# Fitting a helical minibinder to a DUF4258 domain-containing protein

A phenylalanine sits on a loop of our target, a DUF4258 domain-containing protein, offering its ring to a binder. Beside it runs a hydrophobic helical surface bordered by acidic side chains.

Here is the target: MSGKDHVWLDDIIEAIQGGGVRITDHAYEEANADRLKFDEIYFSALLGEVIEEYQDDSPYPSVLIFGQTFGGDPIHSVWAYNETNRWAVLITVYRPDPNLWIGCKVRKR

And here is our starting minibinder, 82 residues long: MSRREYLAFLRRAARKIARIAKRNAERAKKYFDVFLTILGEIVPELKDLADEIKKELDSVSEEELGEYIMKKAEELEKKLAQ

Modelled complex:
């Protein structure tokens, strides 16, 4: 399926490679707080796995990607994709809290 | 980032992309191409080798792609270790 309401990992990867990435102020603050470098965040997405989809998000659908730092530590990043201009927005990024996540992939209820 | 962490990362990344190649060669070529582009920007000493690999990548057969990726990752590791 290819449509305006669905974000594919491949779309985000192409945006990252082409430099069509916007980082929100919130994502900047969270990356600094968790001591995550943006090159690690980009690679974590490239080699990562989409574990949740927020296709109803407005104005653009988004996905949660589980990936790893260079050292193998888990990180989560949330990316929105604007298909009109083919750019991605890093909405947030963090090291998943094991009190909130099972195996870094499944939310605790 | 220490050099040892980069070496371990390269090995892990190559294995993941080579696994993609078993199911979808075109996707694996795209991911490896993007990986090499970003790697060359972040680690300048690897840029020339990464660019050479990107040029060869289009001509690699589907059946050989997984082994090719692993072999080229080893070349990148050796260059980084110097």
């Amino acid at each position: 399926m290819s449509g305006k309401d669905h974000v594919w990992l491949d779309d985000i990867i192409e945006a990252i490679q082409g430099g069509g990435v916007r980082i929100t102020d919130h994502a900047y603050e969270e990356a600094n707080a968790d001591r995550l470098k943006f090159d690690e965040i980009y690679f974590s997405a490239l080699l990562g796995e989409v574990i949740e989809e927020y296709q109803d998000d407005s104005p653009y659908p988004s996905v949660l990607i589980f990936g790893q730092t260079f050292g193998g530590d888990p990180i989560h990043s949330v990316w929105a994709y604007n298909e009109t201009n083919r750019w991605a927005v890093l909405i947030t990024v963090y090291r998943p809290d094991p009190n909130l996540w099972i195996g870094c992939k499944v939310r605790k209820r | 980032m220490s050099r040892r962490e980069y070496l371990a990362f390269l090995r892990r990344a190559a294995r993941k992309i080579a696994r993609i190649a078993k199911r979808n060669a075109e996707r694996a070529k795209k991911y490896f191409d993007v990986f090499l582009t970003i790697l060359g920007e972040i680690v300048p000493e690897l840029k020339d080798l990464a660019d050479e690999i990107k040029k060869e990548l289009d001509s690699v057969s589907e059946e050989e792609l997984g082994e090719y990726i692993m072999k080229k990752a080893e070349e990148l590791e050796k260059k980084l270790a110097q």

The binder's first helix lies against target L47 and that loop residue, F70. Its second crosses target I13, F43 and L46 and forms salt bridges with D10 and E14. All structures and binding effects here are computed, and only experiments could confirm them. We compare each mutant with the best design so far, which we call the reference.

## E5M and Y6F

With E5M and Y6F, predicted affinity is essentially unchanged. In helix 1, the glutamate only grazes target F70, while methionine rests against target G71. Position 6 contacts F70 with or without its hydroxyl. We keep the starting design.

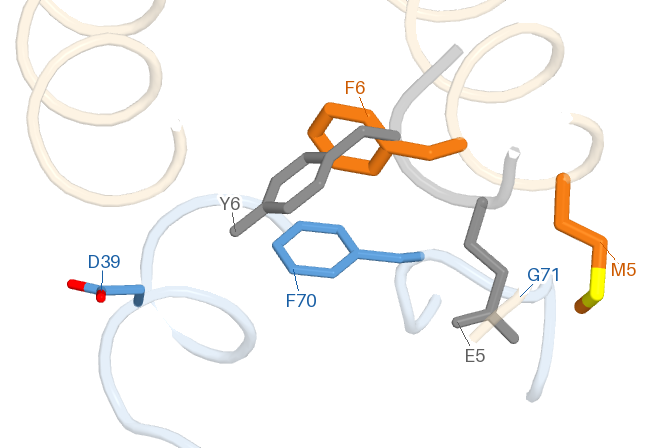
Y6F and E5M near target D39, F70 and G71, with old side chains gray, new ones orange and target residues blue. Throughout, dashed lines are the polar contacts of just the one model drawn; the text goes by what most predictions agree on, which may be fewer bonds.

## A13G

A13G is expected to enhance affinity. Losing the methyl group leaves this helix 1 position hardly touching target L47. Elsewhere, binder R27 gains contact with target H6, and binder K30 stops packing against target E14 but keeps its salt bridge. Glycine usually destabilizes helices, and these contacts don't clearly explain the gain. This mutant becomes the reference.

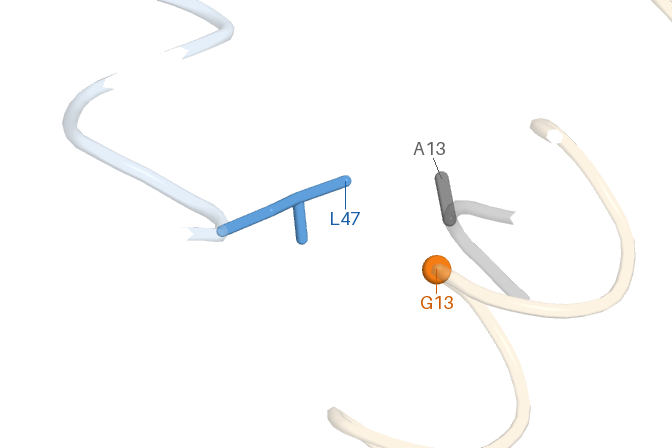
A13G beside target L47.

## K30M and Y31K

The K30M, Y31K mutant scores far below the reference and has no reliable placement on the target. In the reference's helix 2, K30 pairs with target E14, while Y31 nestles against target L9, I13 and L46 and hydrogen-bonds to D10. Lysine is probably a poor substitute in that greasy spot, though this pair cannot separate the two effects.

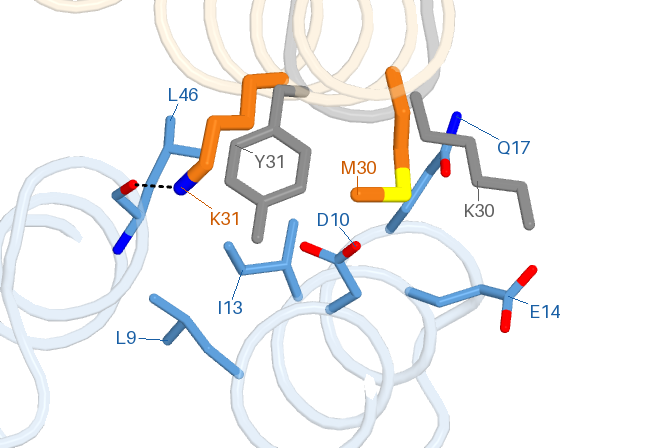
Y31K and K30M among target L9, D10, I13, E14 and L46.

## Y6L and K16V

Together, Y6L and K16V are expected to reduce affinity. In helix 1, Y6 brushes target F70, and K16 lies against target L47, hydrogen-bonding to the backbone of L47 and G48. The mutant sits differently, with valine on target L46 and leucine lacking a steady partner. Losing lysine's hydrogen bonds may let the binder shift.

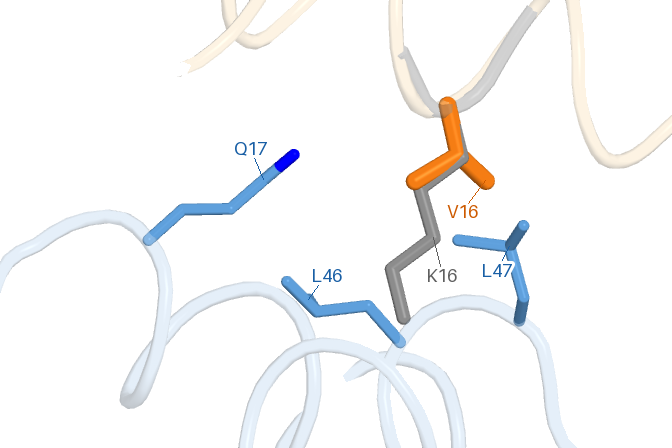
K16V near target Q17, L46 and L47, with the old binder laid onto the new pose.

## R27Y and F35Y

For R27Y with F35Y, both in helix 2, predicted affinity is much lower. R27 ordinarily touches target H6 and forms a salt bridge with D10, while F35 rests on target F43 and L46. The mutant's position is uncertain, but losing the charge or burying a hydroxyl could each be costly.

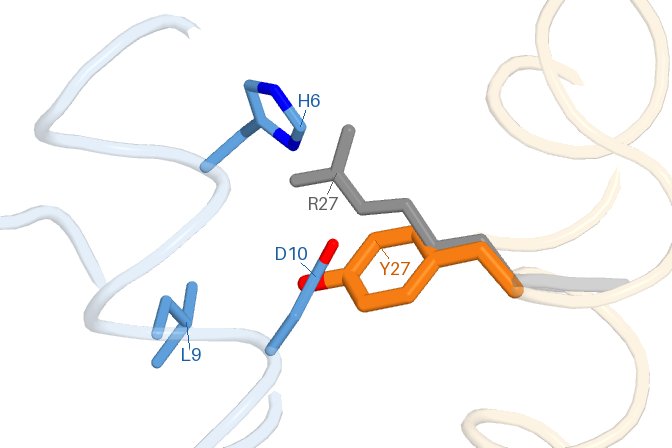
R27Y laid onto the reference pose, near target H6, L9 and D10.

## R27D and V34I

R27D plus V34I scores far below the reference, with no dependable binding geometry. Aspartate would put a negative charge where arginine pairs with target D10, suggesting repulsion. Isoleucine adds bulk in helix 2, where valine already fits against target I13, Q17 and L46.

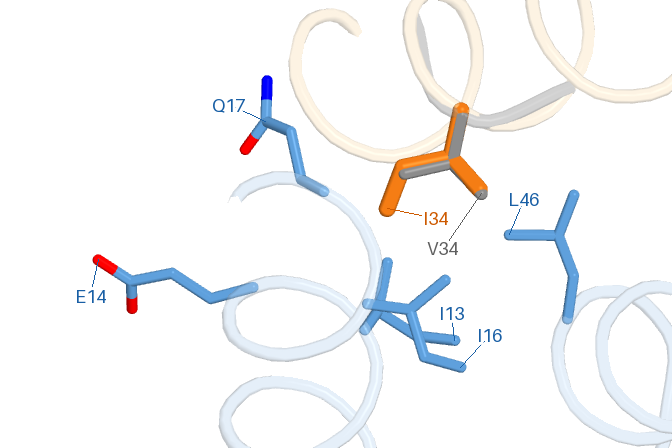
V34I overlaid on the reference pose, beside target I13, Q17 and L46.

## K16S and I38G

Combining K16S with I38G is expected to reduce affinity sharply, and no clear pose emerges. Serine is probably too short to reach the target backbone at L47 and G48 as lysine does. Glycine removes the side chain covering target Y42 and F43, and may also loosen helix 2.

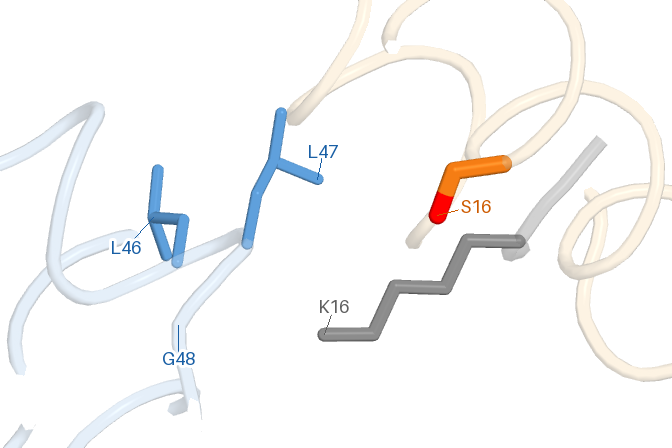
K16S beside target L46, L47 and G48.

## K16N and I38V

With K16N and I38V, predicted affinity is again much lower, and the placement is unresolved. Asparagine can donate hydrogen bonds, but lacks lysine's reach toward target L47 and G48. Valine stays hydrophobic, but offers target Y42 and F43 less surface. Length may matter at either position.

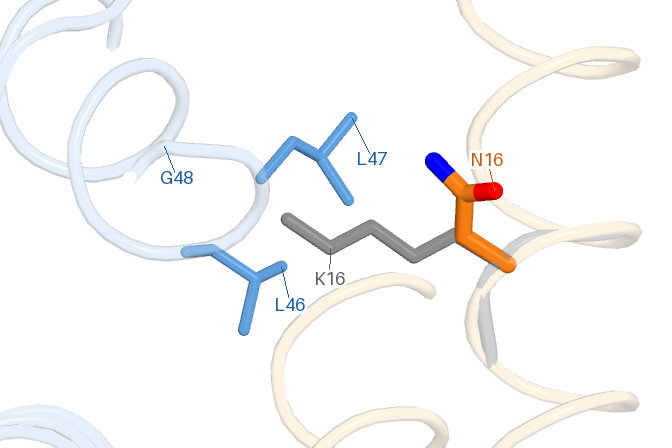
K16N laid onto the reference pose, near target L46, L47 and G48.

## I42V and M70L

The I42V, M70L mutant scores about level with the reference. In helix 2, valine touches target D39 and F70 just as isoleucine does. The binder's own position 70, in helix 4, has no lasting target contact either way. Binder R27 loses its contact with target H6. The reference stays as it is.

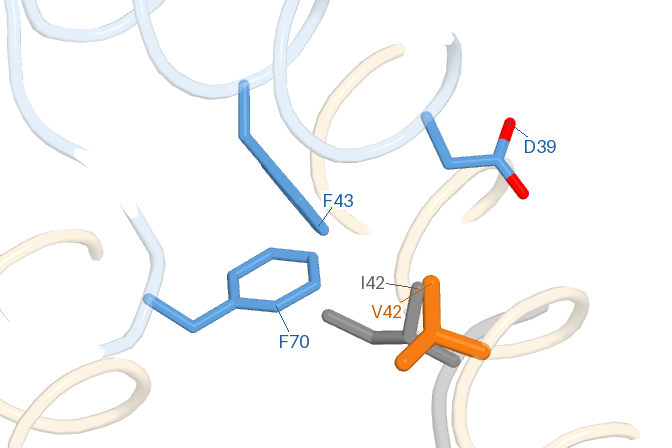
I42V among target D39, F43 and F70.

## I38Y

I38Y alone is expected to reduce affinity greatly. Isoleucine fits against target Y42 and F43, whereas the tyrosine mutant cannot be placed reliably. Here we can assign the loss to one position, which probably lacks room for a large ring with a polar tip.

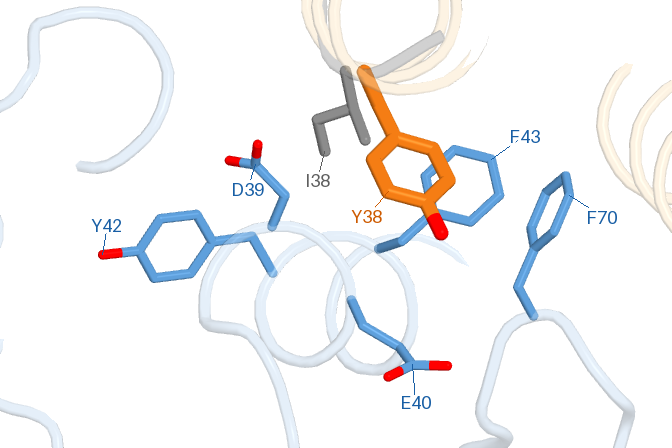
I38Y overlaid on the reference pose, among target D39, E40, Y42, F43 and F70.

## R12E and V34I

R12E with V34I scores far below the reference and yields no trustworthy complex. R12, in helix 1, only skims target Q68, so lost contact explains little. Reversing its charge may be unfavorable near this acidic target, or isoleucine may crowd valine's place against target I13, Q17 and L46.

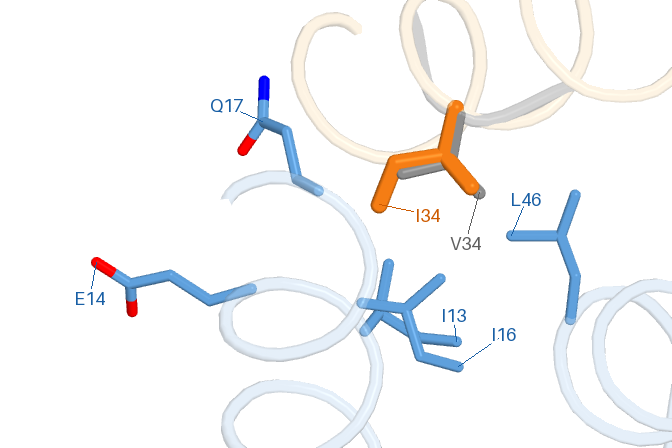
V34I laid onto the reference pose, near target I13, E14, I16, Q17 and L46.

## R27M and V34I

Pair R27M with V34I, and predicted affinity is lower. The binder changes pose: position 27 leaves target H6 and the D10 salt bridge for Q17, and position 34 moves from target I13, Q17 and L46 to F43 and F70. V34I has now appeared in three weaker-scoring mutants, but never alone, so its role remains a suspicion.

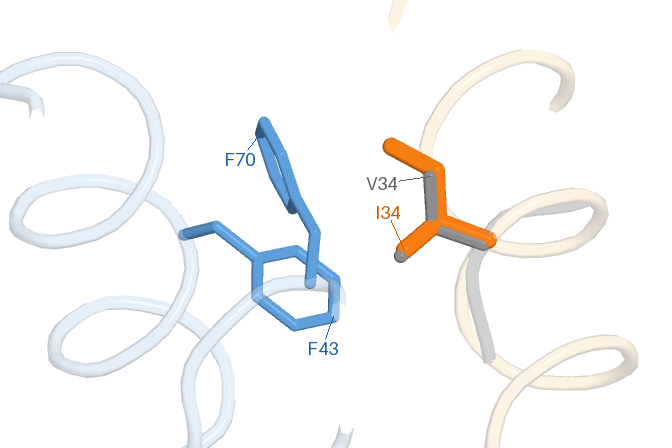
V34I beside target F43 and F70, with the old binder laid onto the new pose.

## R12N and K16F

The R12N, K16F mutant scores far below the reference, and where it sits is unclear. Position 12 has only a glancing contact with target Q68 to lose. Phenylalanine at 16 could cover target L47, but its ring cannot replace lysine's hydrogen bonds to the L47 and G48 backbone. Removing two positive charges may also matter.

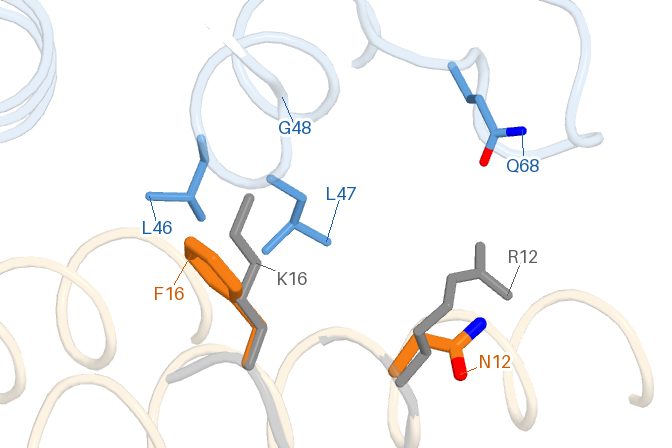
K16F and R12N laid onto the reference pose, near target L46, L47, G48 and Q68.

## Y6D and R27Q

Y6D and R27Q together are expected to reduce affinity, and the pose is uncertain. Aspartate replaces a ring that lightly touches target F70, and neutral glutamine cannot form arginine's salt bridge with target D10. Every replacement of binder R27 has removed its positive charge, a plausible common cause, though each came with another mutation.

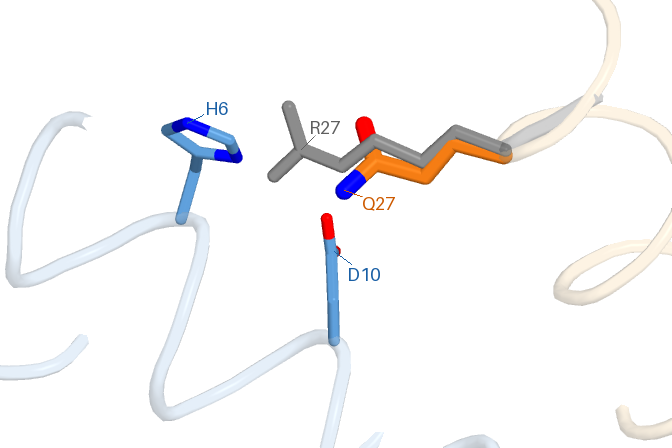
R27Q overlaid on the reference pose, beside target H6 and D10.

## Y6R and D33L

With Y6R and D33L, predicted affinity is much lower, and no convincing placement emerges. In helix 2, D33 touches target Q17 and makes a hydrogen bond to it that leucine cannot. Arginine would bring a charge to where tyrosine grazes target F70. Either change could be responsible.

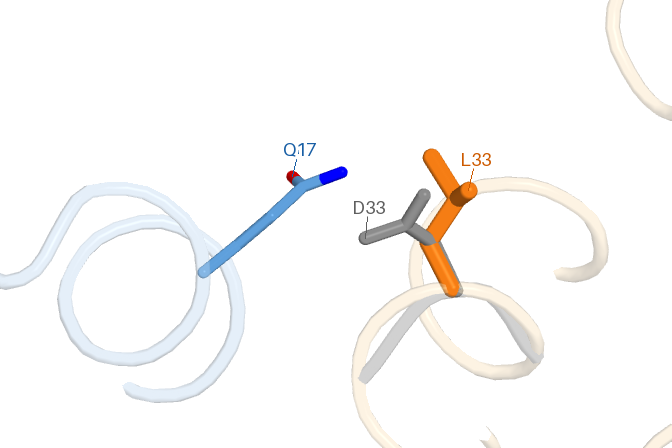
D33L laid onto the reference pose, beside target Q17.

## M1Q and K30M

M1Q with K30M scores far above the reference and takes its place. Position 1, in the binder's opening loop, contacts target F70 either way. Position 30 trades its salt bridge with target E14 for packing against D10, I13 and E14, plausibly extending the hydrophobic interface. Neither mutation is isolated, but the result suggests that Y31K drove the earlier loss alongside K30M.

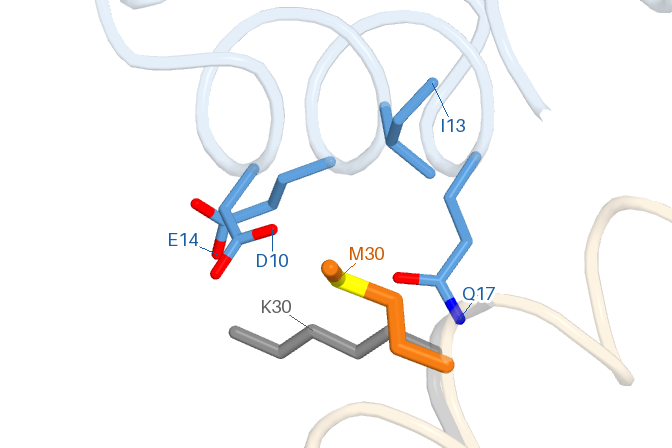
K30M among target D10, I13, E14 and Q17.

## I38L and I42V

I38L and I42V together are expected to enhance affinity, and we keep both. Position 38 stays on target Y42 and F43 but leaves D39, while position 42 stays on target D39 and F70 but leaves F43. Fewer contacts don't readily explain a gain, though leucine may fit better or favor the helix. The earlier level result with I42V points tentatively to I38L.

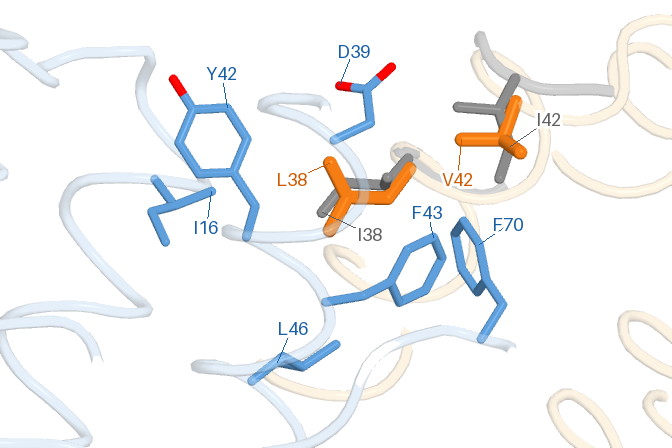
I38L and I42V among target D39, Y42, F43 and F70.

## What this target wants from a binder

Our best design carries M1Q, A13G, K30M, I38L and I42V. It scores far above the start, and its interface is confidently predicted.

Here is its sequence: QSRREYLAFLRRGARKIARIAKRNAERAKMYFDVFLTLLGEVVPELKDLADEIKKELDSVSEEELGEYIMKKAEELEKKLAQ

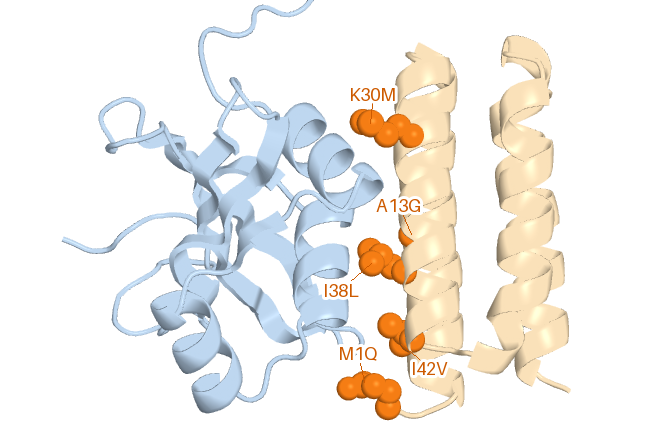
The final complex, with the target pale blue, the binder pale orange and side chains that differ from the start as orange spheres.

The predictions favor a hydrophobic face on helix 2, with M30, Y31, V34 and F35 covering target I13, F43 and L46. Position 38 suits a medium aliphatic side chain, leucine or isoleucine, against target Y42 and F43, and position 42 accepts valine or isoleucine. On helix 1, glycine is preferred to alanine at 13, while F9 and I17, never varied, rest on target L47.

Around that face, the predictions favor polar partners: binder R27 for target D10, binder K16 for the target's L47 backbone, and binder D33 for target Q17. They disfavor tyrosine at 38 most clearly. Judging from paired mutations only, they also argue against shrinking position 38, enlarging V34, putting lysine at 31, or replacing those polar partners.